User: The target is an F-box/LRR-repeat protein from Stephania cephalantha.

Target sequence: MSCLRSINLSRSRFLSHTGLSNLVVNCQYLVEIDLSGVTKLTDLGALAISKASNLEKLWLAVCRLITDVGIGYIADGCRKLKLIDLRWCLGVGDLGVGLIAVKCEEIRSLYLSYVNVSLIFAQTLSLSC

Starting nanobody, numbered sequentially like the target: QVKLQESGGGLVQPGGSLRLSCASSVPVSSLFENGWYRQAPGKQRELVAGINYYGDTKYADSVKGRFTISRDDAKNTVFLQMNSLTTEDTAVYYCNATKDHDRGYIQYWGQGTQVTVSS

The predicted pose of the binder on its target:
Amino acid sequence: MSCLRSINLSRSRFLSHTGLSNLVVNCQYLVEIDLSGVTKLTDLGALAISKASNLEKLWLAVCRLITDVGIGYIADGCRKLKLIDLRWCLGVGDLGVGLIAVKCEEIRSLYLSYVNVSLIFAQTLSLSC
Amino acid sequence: QVKLQESGGGLVQPGGSLRLSCASSVPVSSLFENGWYRQAPGKQRELVAGINYYGDTKYADSVKGRFTISRDDAKNTVFLQMNSLTTEDTAVYYCNATKDHDRGYIQYWGQGTQVTVSS
């Protein structure tokens, strides 16, 4: 458990934010977490993820209930983040993506298909990369 | 390999309707997402509508309320129902699909079907 560097929890139906918090606290060396399709995951779950300070890759596709607030938590806590997948995170927009871009200085991959970002903001991100 | 083939395009009068079909060589249930894009002459290709494995949909503002995307797993086909068409909907329409992999995803594109809205 404590030696885990990568965990795939995609499509988990019954993952609670409390369970996720316990996982992150007990697995301090986590580098990669896949939470794609965990459609009930909320900003409280994002707060739990934010405690994974060594996280480099985070997959959140179709986490419908996460908003810019939750992304802000992740941006504040996961400073080593190199990849984040936000495809179909319909509650996330310009603010959340901007926080990742500004605060996650090692970011190299942003997957934003079907995210509610403005056209002007998307063009600005393309030029900054 | 995923092969996609569009059909249902053609010439239609303003106010008319068309239904585009995108047949898939693999079960659509094995695909993470499907989309319809369009490109008019001299313009960039733009998203028209998307649907994911979980049934969420997203539409361009210009087509909301007029177009409906759907998947039919039994027919391995994705549809785009287009109602209340205007001349501004004239374009080549492309279907696309995304299949996820452990280290990313791969996009597949159809060859396109022409939709022309004209008197």

Expert: All structures and binding effects here are computed predictions, not experimental measurements.

User: What does G50->L/Y54->F do in the binder's CDR2?

Expert: The pair is computed to be unfavorable, so the starting design remains the parent. G50 only grazes target W88 and Y114, while leucine packs against both, but binder E33 and L47 lose their packing on Y114. Phenylalanine at 54 keeps touching target G37 and V62 and adds T39 and R64, yet without a hydroxyl it gives up the hydrogen bond to R11. Binder D56 also stops packing on R64. Crowding at 50 or the missing hydroxyl could be responsible.

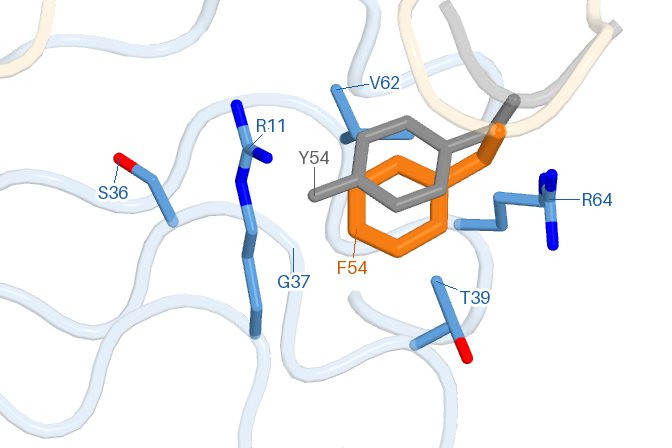
Y54->F near target R11, G37, V62 and R64, with the old side chain gray, the new one orange and target residues blue. These views use one predicted model apiece and draw its polar contacts as dashes; the text goes by what most predictions agree on, which may be fewer bonds.

User: And F32->Y/D56->E?

Expert: This variant is computed to be unfavorable and is dropped. In CDR1, F32 rests on target V62, R87 and W88, which tyrosine only brushes; its hydroxyl may suit that largely nonpolar surface poorly. In CDR2, the longer glutamate keeps the salt bridge to target R64 but leaves W88. CDR3 loosens too, losing the D100 salt bridge to target R87 and the Y105 packing on target Y111.

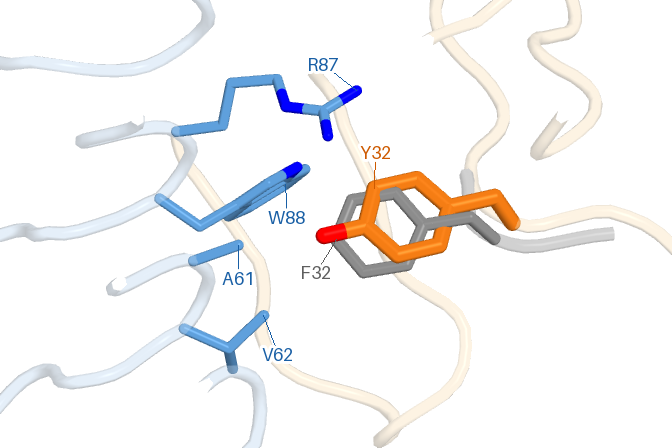
F32->Y beside target A61, V62, R87 and W88.

User: How does E33->D/I51->F fare?

Expert: It is computed to be favorable and becomes the parent. The shorter aspartate at CDR1 position 33 keeps the hydrogen bond to target W88 and the packing on Y114, and now packs on W88 as well. CDR2 position 51 hardly reaches W88 with either side chain. A closer fit of the acid against the tryptophan is a plausible explanation, though neither substitution is tested alone.

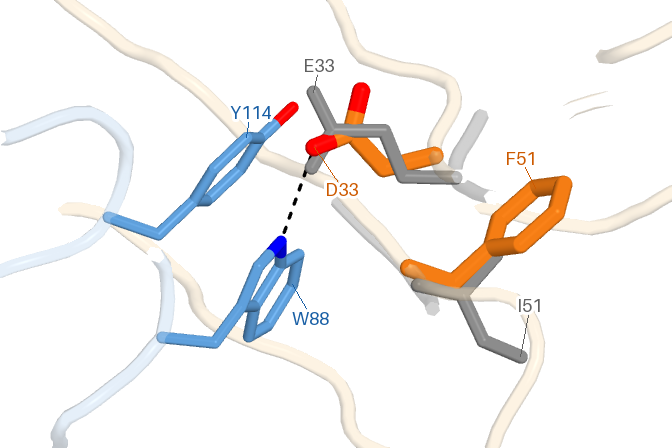
E33->D/I51->F with target W88 and Y114.

User: What about G35->P/D56->R?

Expert: The result is computed to be strongly unfavorable, and the parent stays. No reliable binding geometry emerges, so only the old contacts offer clues. Binder D56 pairs with target R64, and arginine would replace that attraction with like charges. Binder G35 has little contact beyond a light touch on target Y114, but proline could distort the strand there.

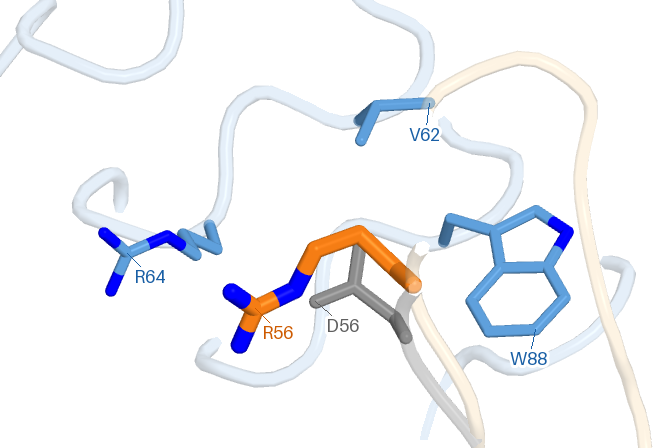
D56->R with target V62, R64 and W88.

User: What happens with Y53->V/Y54->W?

Expert: The change is computed to be about neutral and is not kept. In the parent, both CDR2 tyrosines hydrogen-bond to target R11 and pack against it. Valine scarcely reaches R11, while tryptophan retains the packing on target R11, G37 and V62. Both hydrogen bonds vanish at no clear net cost, which suggests they are dispensable.

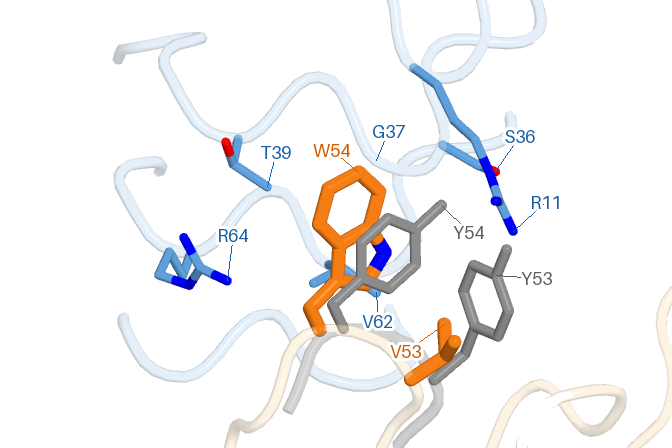
Y53->V/Y54->W near target R11, G37 and V62.

User: And Q107->D in CDR3?

Expert: It is computed to make little difference, so the parent is unchanged. Glutamine only skims target S113, and aspartate has no consistent partner. This position seems too peripheral for the added charge to matter.

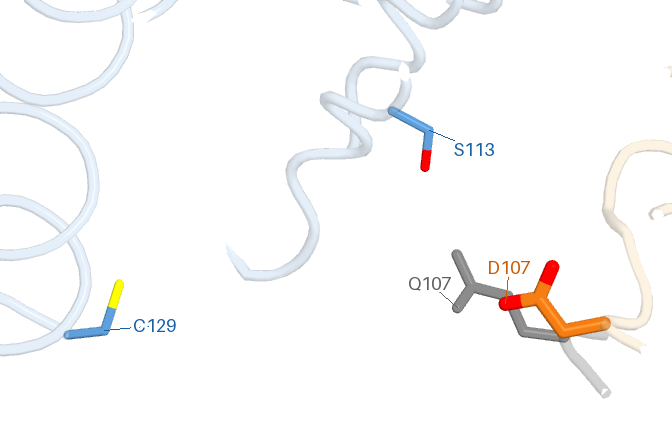
Q107->D near target S113 and C129.

User: What does Y105->H do?

Expert: This substitution is computed to be favorable and is carried forward. In CDR3, tyrosine packs on target R87 and Y111, whereas histidine keeps only Y111. The backbone of neighboring binder G104 gains a hydrogen bond to R87, so the smaller ring may let the loop settle better. The gain comes despite binder D102 moving near the like-charged target D34.

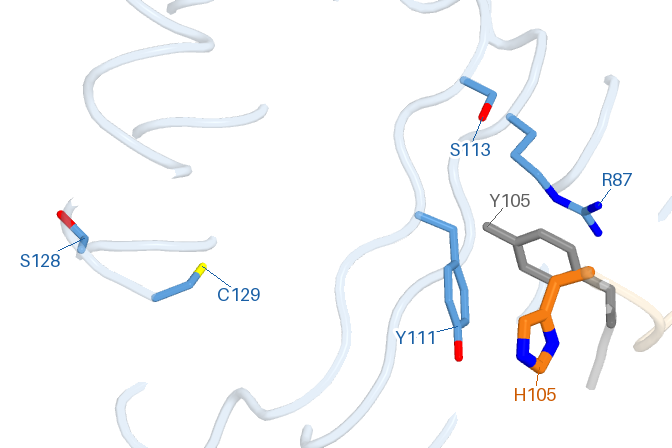
Y105->H near target R87, Y111 and S113.

User: What about G50->E by itself?

Expert: Alone, it is computed to be strongly unfavorable and is discarded. The complex has no dependable predicted arrangement. Glycine lies just within reach of target W88 and Y114, so glutamate probably forces both bulk and charge into a tight space beside those rings.

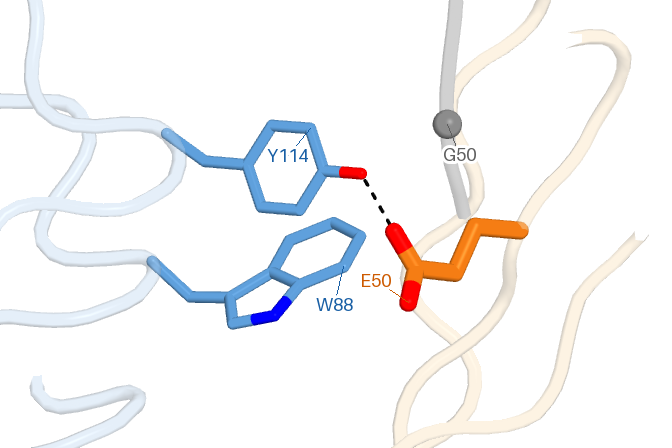
G50->E beside target W88 and Y114.

User: And D33->R?

Expert: Arginine here is computed to be strongly unfavorable, and the parent stands. The predictions cannot place this binder with confidence. D33 hydrogen-bonds to target W88 and packs on it. Arginine is much longer and is a hydrogen-bond donor rather than an acceptor, so it likely cannot reproduce that fit.

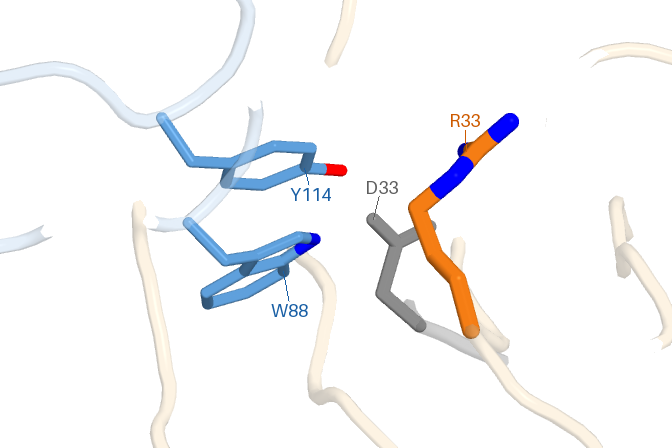
D33->R beside target W88 and Y114.

User: How does Y54->A/R103->Y turn out?

Expert: Together they are computed to be favorable, giving a new parent. Alanine gives up the hydrogen bond to target R11 and the packing on G37, T39 and V62, leaving faint contact with V62 and R64. In CDR3, R103 forms salt bridges with target E32 and D34 and packs on W59, while tyrosine finds no stable partner.

Those losses do not explain the gain, but nearby adjustments might. Binder Y53 now packs on target R11 and V62, and binder F32 on R87. Binder D102 also leaves target D34, although the G104 backbone bond is lost. Neither substitution can be credited separately.

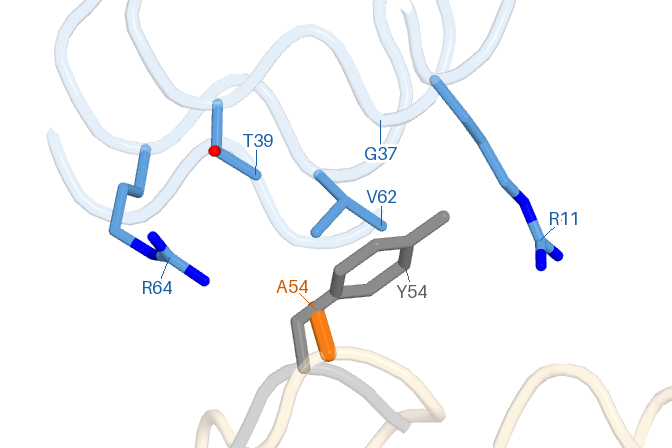
Y54->A near target R11, G37, T39, V62 and R64.

User: What is the effect of K58->T/H105->N?

Expert: The combination is computed to be unfavorable and is set aside. At CDR2 position 58, threonine still packs on target W88 and Y114 but lacks lysine's hydrogen bond to N116, presumably because it is too short. In the current parent, H105 hydrogen-bonds to target D85 and R87 and packs on R87 and Y111. Asparagine keeps just the R87 bond and Y111 packing. Binder F32 also loses target W88, and binder D100 its salt bridge, which a new bond from binder H101 to target D34 apparently cannot offset.

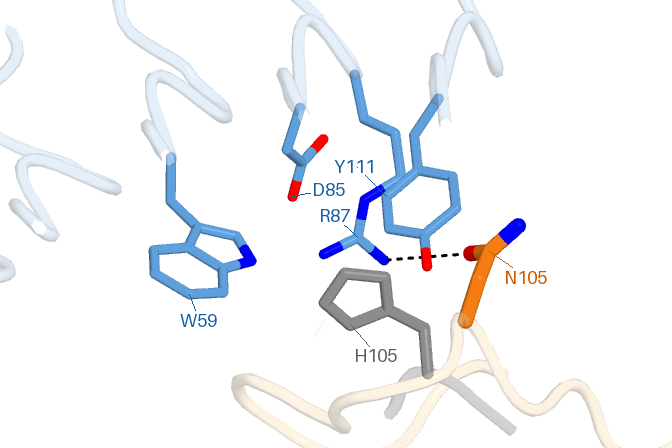
H105->N with target W59, D85, R87 and Y111.

User: And G50->D/D56->V?

Expert: This pair is computed to be strongly unfavorable, leaving the parent in place. Aspartate at 50 packs on target W88 and Y114 and hydrogen-bonds to Y114, but burying an acid there may cost more than it returns. Valine at 56 keeps W88 while losing target L90 and the R64 salt bridge. The hydrogen bonds from binder K58 to target N116 and binder H105 to target D85 also disappear.

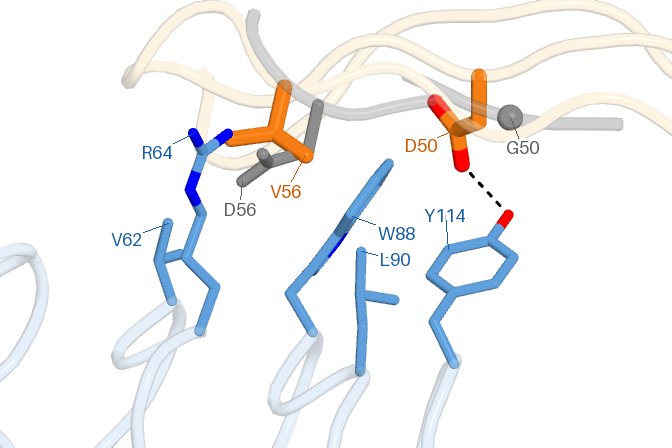
G50->D/D56->V among target R64, W88, L90 and Y114.

User: What about G50->E/T57->F?

Expert: It is computed to be strongly unfavorable and is not adopted. Glutamate packs on target W88 and Y114 and bonds to Y114, but binder D33 loses its packing on W88, and binder K58 its bond to target N116. CDR2 position 57 stays marginal, with threonine grazing target W88 and L90, and phenylalanine only W88. Since G50->E is similarly damaging alone, it is the likely cause.

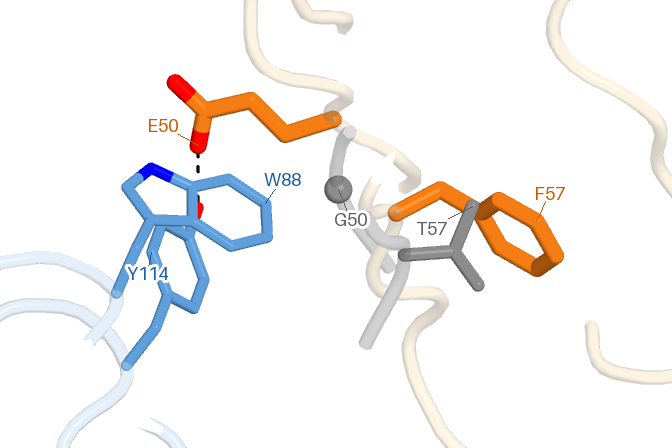
G50->E/T57->F near target W88 and Y114.

User: How does D33->L/G50->E compare with the parent?

Expert: The outcome is computed to be strongly unfavorable, so the parent is retained. Leucine packs on target W88 but cannot make aspartate's hydrogen bond. Glutamate again lodges against W88 and bonds to Y114. The binder shifts: its F32 leaves target R87 and W88, its framework L47 leaves Y114, and its H101 picks up target D34 and S36. New contacts at 50 seem to come at the expense of the surrounding interface.

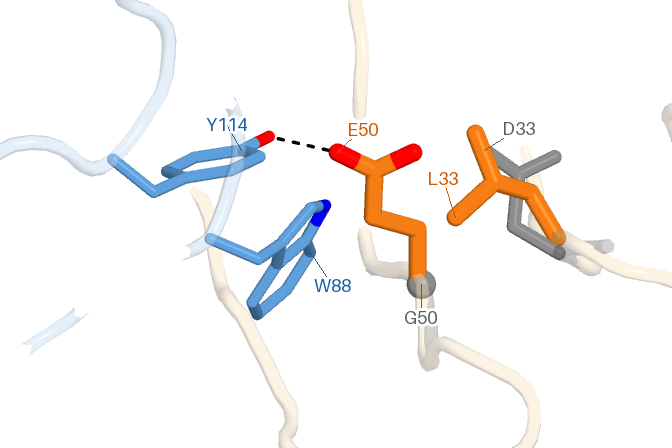
D33->L/G50->E near target W88 and Y114, with the old binder laid onto the new pose.

User: And F32->W/F51->K?

Expert: These substitutions are computed to be unfavorable and are not kept. F32 packs on target A61, V62, R87 and W88. The larger tryptophan keeps A61 and V62 but trades R87 and W88 for R11 and S36. Binder D100 switches its salt bridge from target R87 to R11, and binder H105 loses its bond to target D85. Position 51 remains barely in contact with W88, so the contacts point toward tryptophan, although lysine could affect the binder's own packing.

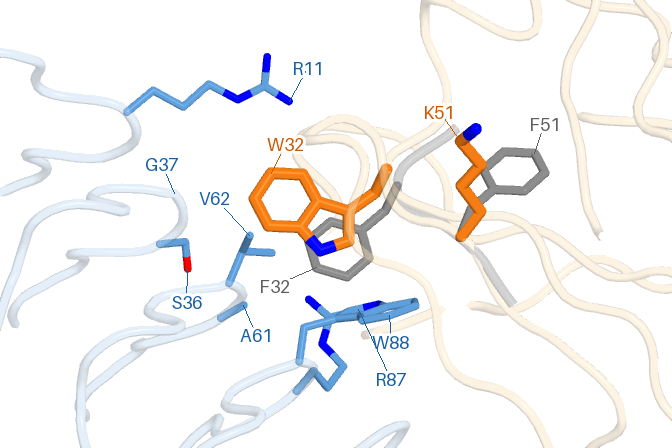
F32->W/F51->K among target R11, S36, A61, V62, R87 and W88.

User: Which design is best overall?

Expert: The one carrying E33->D/I51->F/Y54->A/R103->Y/Y105->H. It is computed to be far more favorable than the start, with a confidently predicted interface.

Its sequence: QVKLQESGGGLVQPGGSLRLSCASSVPVSSLFDNGWYRQAPGKQRELVAGFNYAGDTKYADSVKGRFTISRDDAKNTVFLQMNSLTTEDTAVYYCNATKDHDYGHIQYWGQGTQVTVSS

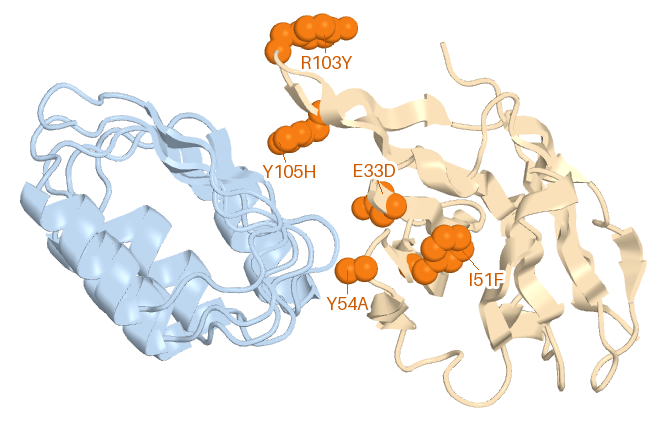
The final complex, with the target pale blue, the binder pale orange and side chains that differ from the start as orange spheres.

User: What does this target want from a binder?

Expert: The predictions favor a close fit around target W88, R87 and Y114. On the binder, that means phenylalanine at 32 against the target's A61, V62, R87 and W88, and a short acid at 33 bonding to W88. Binder N52 also packs on W88, L47 on Y114, and Y53 on R11 and V62.

Around that core, they favor matched polar groups: binder D56 with target R64, the long K58 with target N116, D100 with target R87, and the compact H105 with target D85, R87 and Y111. Binder positions 54, 103 and 107 appear to need no strong contact of their own.

Above all, they favor keeping glycine at 50, since every replacement tried there belongs to a poorer variant even when it adds contacts. They also argue against arginine at 33 and, less directly because those substitutions come in pairs, against larger rings at 32, proline at 35, replacing D56 or shortening K58.